# Engineering a nanobody against a Phenylobacterium amino acid transporter

The target was a Phenylobacterium protein annotated as an amino acid transporter, or possibly one domain of it. Its site combined a cluster of hydrophobic side chains, several loops and a positively charged helical stretch.

Target sequence: MVKSAINADLAATLDLVAAGCAGLRDDWWVFGGAGMALAGAPGLSPPDVDLIVSERDAAQLIALWNAQLETGGASPLFRSKIFAKADIGPLPVEIMAGFEVREPHGWSPVWPSTRQAVERPGGTLFIPTPAEQAQICRRFGRPKDLARLPALEALI

Starting nanobody: QLQLVESGGGLVQAGGSMRLSCAASRNIRDYEMGWHRQAPGKQRELVAKIEVTVTDYADSVKGRFTISRDNTKNTVYLQMNSLKVEDTAVYYCAATFGFSPNYYWGQGTQVTVSS

Co-folded model of the target and the binder:
């Protein structure tokens, strides 16, 4: 399988993420556009790297990276118990713990049930499978999430 | 802190047109921008949103409303045509980025469509 090209800024950021996450205690994932690019989805230029982590691992990353907590907000679609931004490389890194999405029946956790390793020069990264990433895009339902489905589904 | 200010609302007869504007206090290029509305006694609902090149519309307004943006003016527009009495509501501009829990909301502008 031919992996899609990952541009220099994303590659540099992902290698720093891999290094910083090597000591985490719980399962974690690269998520969003960066997770899709790591899965092999072509033509993505994600503006950031999103991480789903446990609460204790979020605290570890915030201390390690001197990340900036964000509090408050009234998003109708997403909430997190912990949400922080770190500037460790060319792209910003978003740290999310207790991440949830609004569904018709209430707030539901976004915690992947699959986990595949992707090796990079900076270390090992983890992503949900392409099938699970597509499932999550359907749960989110934003126009950009739905637009990503064909590329993800081609990888299943 | 991003601030959003809506304008352009008012009274209009059914079948008429109106354009709402939302001025942002900073560059909005990378934000998802949208319009929501709340009619009396109803929950706030999405009307239209725009991110990068992709737009999305509520079914009740498709073909009648158009969202657009002018990044040089940090402004988002909602062009509303063929207005119906059912479009009467307070219209709110909204903005968000990524998976952030932070949604920025304007104070709203009233649109009243008379028969």
């Amino acid at each position: 399988m031919v992996k899609s090209a990952i541009n220099a800024d994303l590659a540099a950021t992902l290698d720093l993420v891999a290094a910083g996450c090597a000591g985490l205690r719980d399962d974690w994932w690269v998520f969003g556009g960066a997770g899709m690019a790591l899965a092999g989805a072509p033509g993505l230029s994600p503006p950031d790297v999103d991480l789903i982590v446990s609460e204790r691992d979020a605290a570890q990353l915030i201390a390690l990276w001197n990340a900036q907590l964000e509090t408050g907000g009234a998003s109708p679609l997403f909430r997190s118990k912990i949400f922080a931004k770190a500037d460790i490389g060319p792209l910003p890194v978003e740290i999310m713990a207790g991440f949830e999405v609004r569904e018709p029946h209430g707030w539901s956790p976004v915690w992947p049930s699959t986990r595949q390793a992707v090796e990079r020069p900076g270390g090992t990264l983890f992503i949900p499978t392409p099938a699970e990433q597509a499932q999550i895009c359907r749960r989110f339902g934003r126009p950009k999430d739905l637009a990503r489905l064909p590329a993800l589904e081609a990888l299943i | 802190q991003l601030q959003l200010v809506e304008s352009g609302g008012g009274l209009v007869q059914a079948g008429g047109s109106m354009r709402l504007s939302c001025a942002a206090s900073r560059n909005i290029r990378d934000y998802e921008m949208g319009w929501h509305r709340q009619a009396p006694g109803k929950q706030r609902e999405l009307v239209a949103k725009i991110e990068v090149t992709v737009t999305d519309y509520a079914d009740s307004v498709k073909g009648r409303f158009t969202i657009s943006r002018d990044n040089t003016k940090n402004t988002v527009y909602l062009q509303m045509n063929s207005l119906k009495v059912e479009d009467t509501a307070v219209y709110y501009c909204a903005a968000t980025f990524g998976f952030s829990p932070n949604y920025y909301w304007g104070q709203g502008t009233q649109v009243t469509v008379s028969s």

All structures and binding outcomes here were computed predictions, and none was measured. Residues are numbered sequentially along each chain, without an antibody numbering scheme.

In the starting model, binder F99 in CDR3 sat among target F31, G32, D50, F78, M96, F99 and F140. Binder residues 100–103 ran alongside target E70, G73–P76 and F83, while CDR2 met the target helix at P143 and K144.

## Step 1: Y103W

Y103W in CDR3 left computed binding about level, so the starting design remained the running best. Tyrosine had rested against target A74, S75 and P76. Tryptophan kept only the last two, and its larger ring found no new partner.

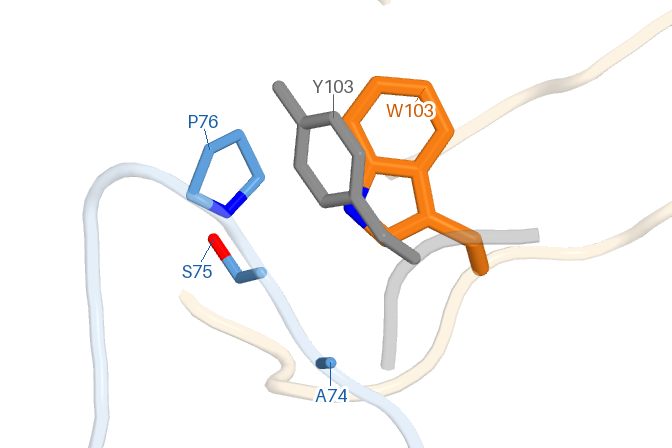
Y103W beside target A74, S75 and P76, with the old side chain gray, the new one orange and target residues blue. Dashes in these pictures mark polar contacts in a single prediction; a bond that most other predictions lack is treated as absent in the text.

## Step 2: E51D/N102H

E51D/N102H was computed to be roughly neutral and was not kept. In CDR2, the shorter acid formed a salt bridge with target K144 and touched P143. In CDR3, histidine lost the asparagine's hydrogen bonds to target E70 and G73. The gain and loss may have cancelled.

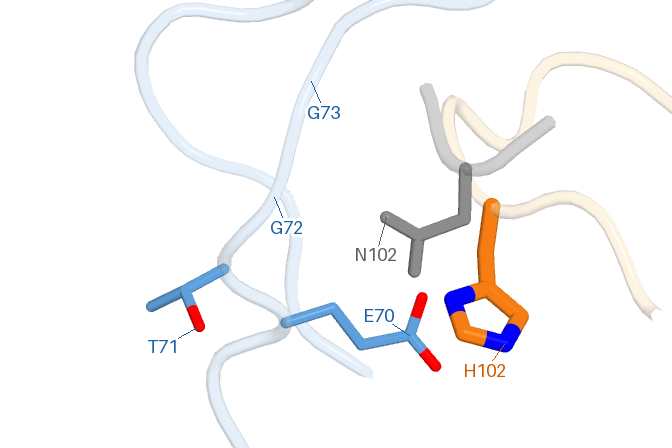
N102H near target E70, T71, G72 and G73.

## Step 3: P101E

With P101E, computed binding went up, giving a new running best. Proline had made backbone hydrogen bonds with target A74 and S75 and touched F83, whereas glutamate lay against S75 and P76.

The whole nanobody shifted. Binder Y103 left target S75 and P76, but CDR1 engaged: binder R29 hydrogen-bonded to the backbone of target G43, and binder D30 gained a backbone hydrogen bond to K144 and a salt bridge with R148. The benefit may have come from this repositioning more than from the glutamate itself.

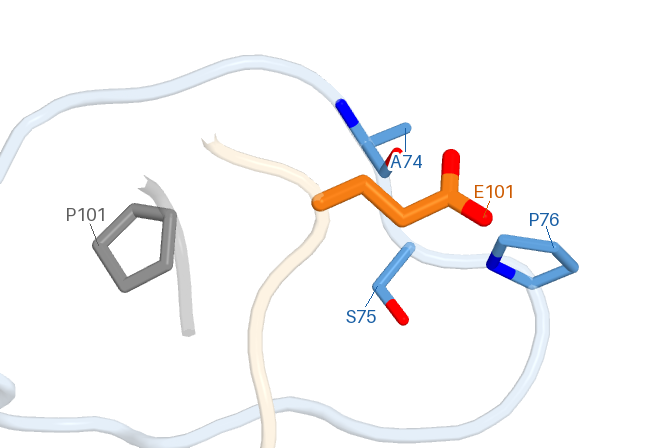
P101E near target A74, S75 and P76, with the old binder laid onto the new pose.

## Step 4: E51H/E101I

E51H/E101I made the design far less likely to bind, by the model, and was discarded. No reliable pose emerged. Histidine removed the acid that now paired with target K144, and isoleucine put a branched hydrophobic group by target S75 and P76. Either could have been responsible.

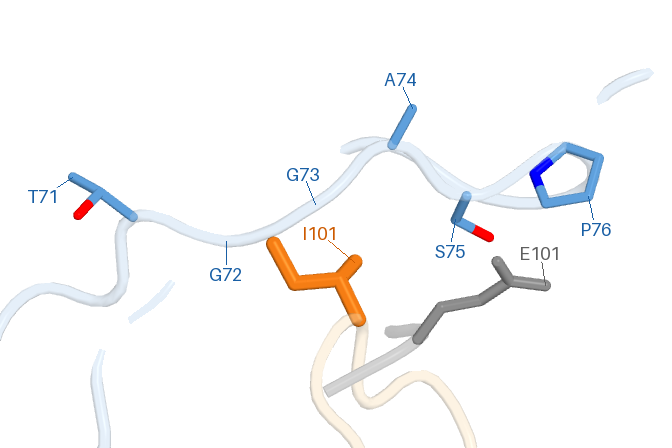
E101I laid onto the earlier design's pose, beside target T71–P76.

## Step 5: Y31L/V54W

Computed binding fell steeply with Y31L/V54W, and the nanobody could not be placed with confidence. Binder Y31 had rested on target P47, and binder V54 on target P143. Losing an aromatic ring against one proline or crowding the other might explain the fall.

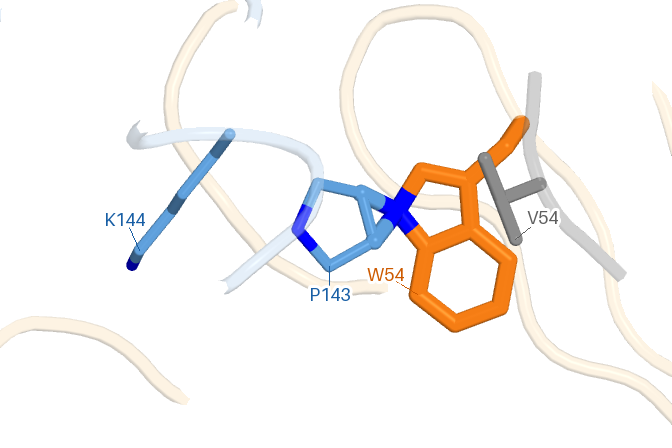
V54W beside target P143 and K144.

## Step 6: D30E/E101G

D30E/E101G was computed to be favorable and was carried forward. One methylene longer than aspartate, binder E30 kept the links to target K144 and R148 while reaching S45 and P47, with a hydrogen bond to the S45 backbone. Glycine only grazed target G73–S75, but binder N102 gained a hydrogen bond to the G73 backbone. Extra reach, a more flexible CDR3 or both may have helped.

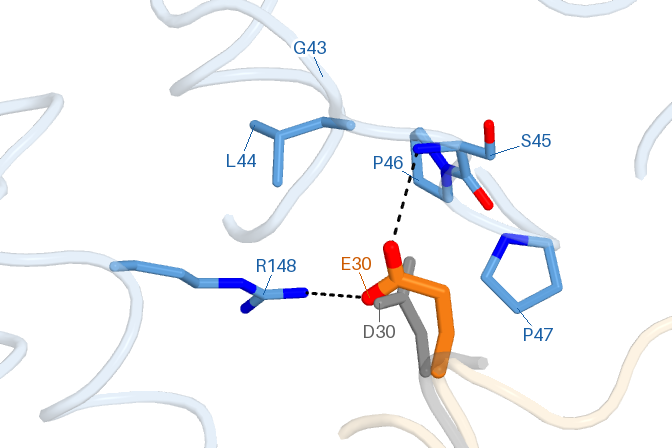
D30E with target G43–P47 and R148.

## Step 7: R29S/G98Q/F99L

R29S/G98Q/F99L was computed to be strongly unfavorable, with no dependable pose. Binder R29 had only brushed the target, but G98 had hydrogen-bonded through its backbone to target R142, and binder F99 had occupied the hydrophobic cluster. The CDR3 substitutions were therefore the likelier causes, though neither was isolated.

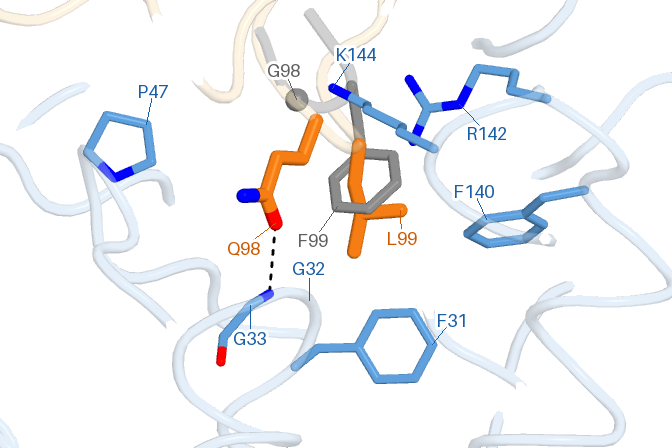
G98Q and F99L among target F31, G32, F140 and R142.

## Step 8: S100V

S100V alone sent computed binding sharply down. Serine had lain against target F83, and with valine the model found no settled arrangement. A branched side chain may have crowded this part of CDR3, or the hydroxyl may have supported the loop's shape.

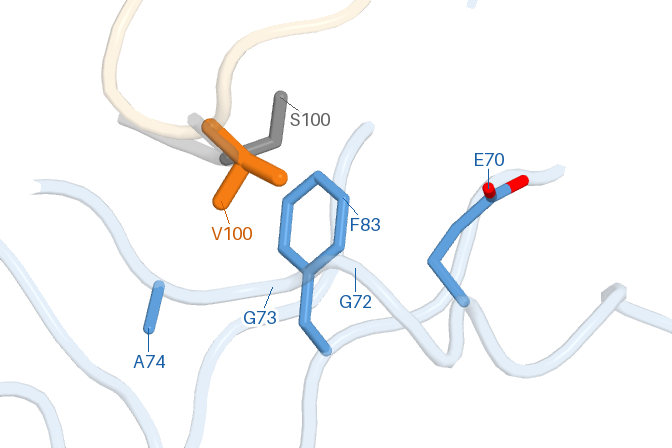
S100V near target E70, G73, A74 and F83.

## Step 9: G98N/F99W

By the model, G98N/F99W was much less likely to bind, and its pose was uncertain. The substitutions added bulk both beside target R142 and within the hydrophobic cluster. Asparagine may also have restricted a backbone shape available to glycine.

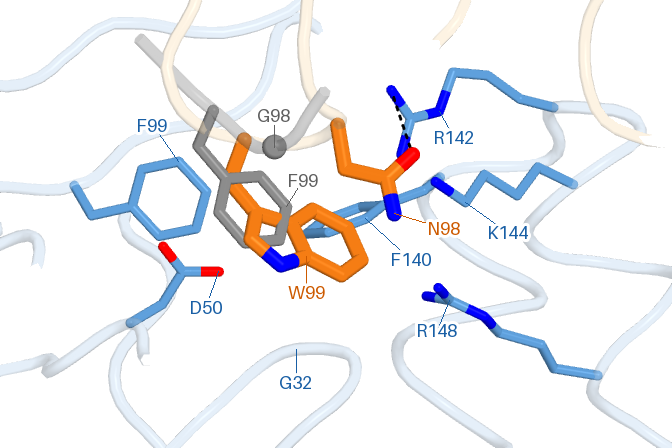
G98N and F99W among target D50, F99, F140 and R142.

## Step 10: F99W

F99W by itself also drove computed binding far down, leaving no credible pose. Tryptophan was thus sufficient for a large loss even with binder G98 intact. Its double ring probably did not fit where phenylalanine had met target F31, F78, M96, F99 and F140.

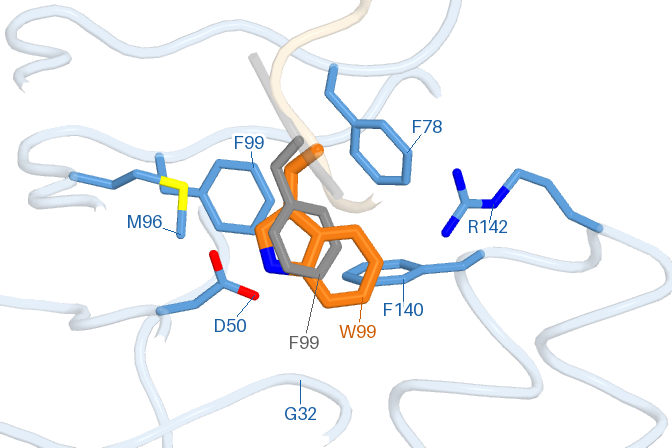
F99W surrounded by target D50, F78, M96, F99 and F140.

## Step 11: F99G

F99G was computed to be highly unfavorable, and again the complex was poorly defined. Glycine removed the ring that had filled the hydrophobic cluster. Together with step 10, this suggested a pocket that needed filling but had little room to spare.

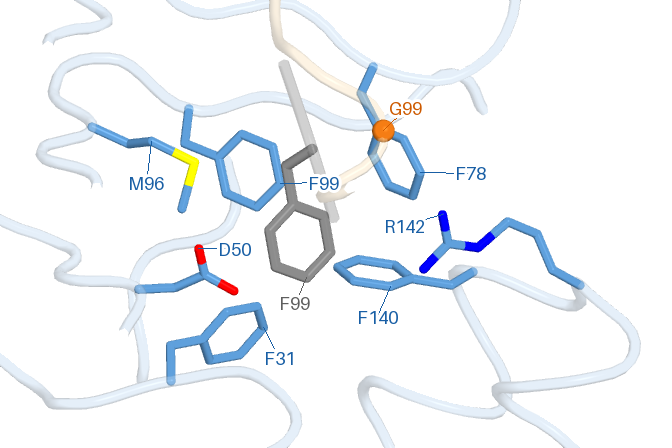
F99G amid target F31, F78, M96, F99 and F140.

## Step 12: E30Y

After E30Y, computed binding dropped greatly. Tyrosine touched target L44, K144 and R148 and kept the backbone hydrogen bond to K144, but lost the R148 salt bridge and the S45 hydrogen bond. Elsewhere, binder F99 gained contact with target R142, and binder N102 lost its bond to G73. The new packing apparently could not replace these polar interactions.

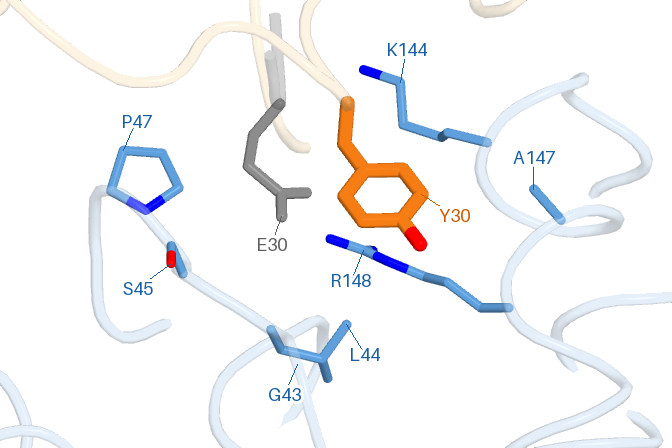
E30Y near target L44, S45, K144 and R148.

## Step 13: E30V/V52I/F99W

E30V/V52I/F99W left the nanobody far less likely to bind, by the model, and without a trustworthy pose. F99W alone could account for this. Any further cost of removing the acid facing target R148, or enlarging binder V52 against target P143 and K144, could not be separated.

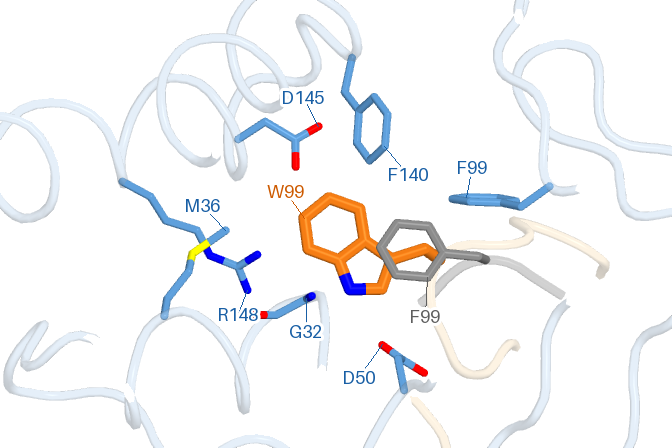
F99W with target G32, M36, D50, F99 and F140.

## Step 14: F97Y

Computed binding rose with F97Y, which joined the running best. Tyrosine kept this CDR3 ring against target P47 and D48 but no longer touched K144, and binder E51 lost its salt bridge to that lysine. A hydroxyl might suit these polar surroundings, but the contacts did not explain the gain.

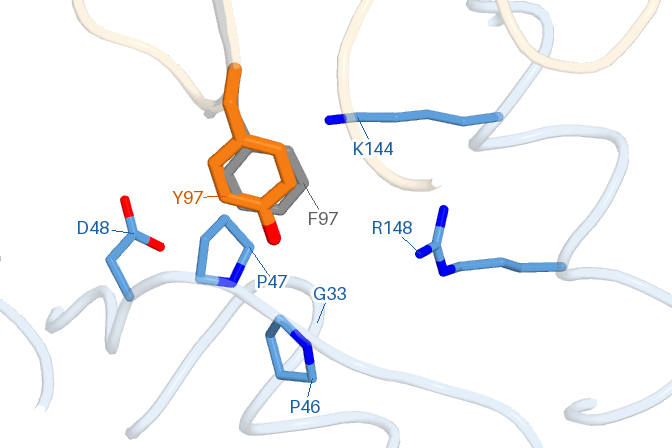
F97Y beside target P47, D48 and K144.

## Step 15: R29Y/V54W/G101P

R29Y/V54W/G101P was computed to be very unfavorable and was dropped. Tyrosine lost the arginine's hydrogen bond to the backbone of target G43. Tryptophan still touched target P143, but binder V52 lost contact with P143 and A147, perhaps displaced by its bulkier neighbor. Proline regained a backbone hydrogen bond with target A74 and contact with F83, while binder N102 left G72. No single substitution could be blamed.

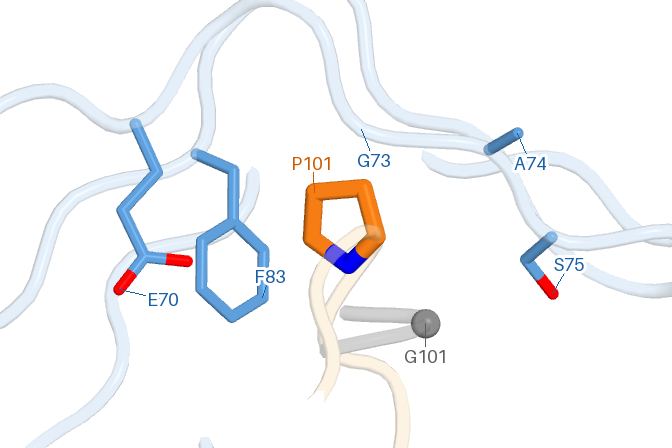
G101P near target G73, A74, S75 and F83.

## Step 16: E51D/T53D/N102H

E51D/T53D/N102H was more likely to bind, by the model, and became the running best. Binder D51 kept its packing against target P143 and K144, restored the K144 salt bridge and hydrogen-bonded to that residue's backbone. Position 53 made no lasting target contact before or after, and binder H102 gave up the contacts with target E70, G72 and G73.

Extra negative charge near the basic helix may have helped. However, the rest of the binder had changed since the neutral result of step 2, so T53D could not take sole credit.

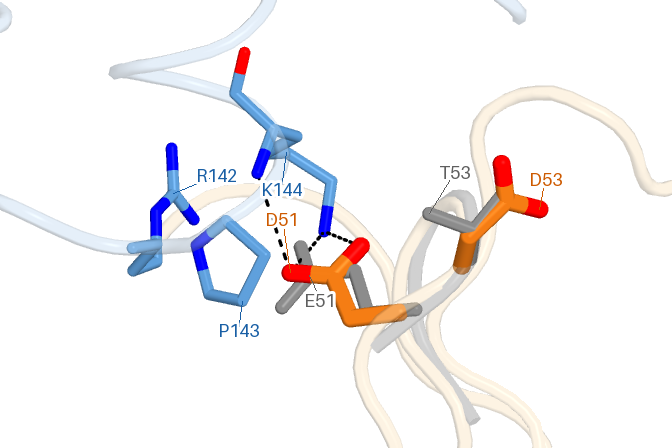
E51D and T53D near target R142, P143 and K144.

## Step 17: D51W

D51W brought computed binding far down and was rejected. The model gave no convincing pose. A large neutral ring had replaced the small acid paired with target K144, probably adding crowding to the loss of charge complementarity.

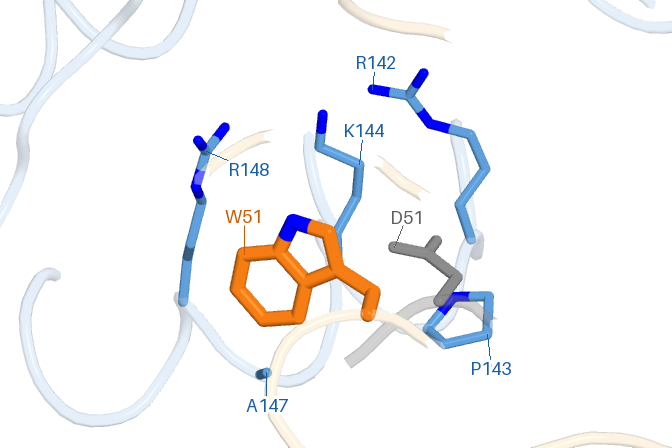
D51W beside target P143, K144, A147 and R148.

## The final design and what the target wants

The overall best came from step 16 and was far more likely to bind than the starting nanobody, by the model. It carried D30E/E51D/T53D/F97Y/P101G/N102H.

Final sequence: QLQLVESGGGLVQAGGSMRLSCAASRNIREYEMGWHRQAPGKQRELVAKIDVDVTDYADSVKGRFTISRDNTKNTVYLQMNSLKVEDTAVYYCAATYGFSGHYYWGQGTQVTVSS

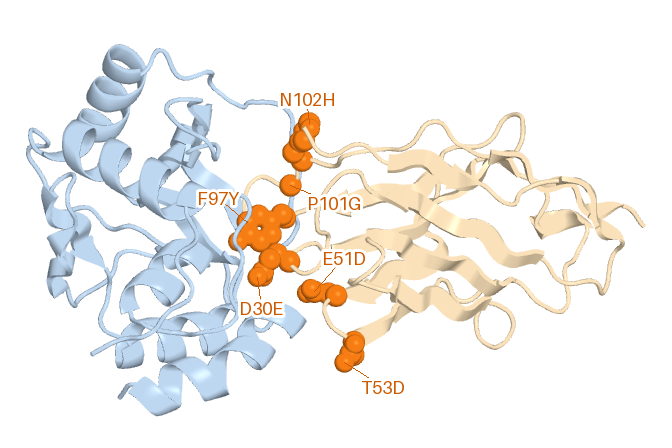
The final complex, with the target pale blue, the binder pale orange and side chains that differ from the start as orange spheres.

The predictions favored phenylalanine at binder position 99, seated in the target's hydrophobic cluster. Small residues flanked it, with G98 bonding to target R142 and S100 against F83. They also favored two acids facing the basic helix: glutamate at binder position 30, spanning target S45 and R148, and aspartate at 51, paired with K144. Both arrived alongside other substitutions. Binder Y31 and Y97 covered target P47, while the compact valines at 52 and 54 lay against the helix. Steady target contacts from binder positions 101–103 appeared dispensable.

The clearest choices to avoid were tryptophan or glycine at binder position 99, valine at 100, and a large aromatic in place of either acid. Replacing G98 or putting tryptophan at 54 was also disfavored, although only ever in combination.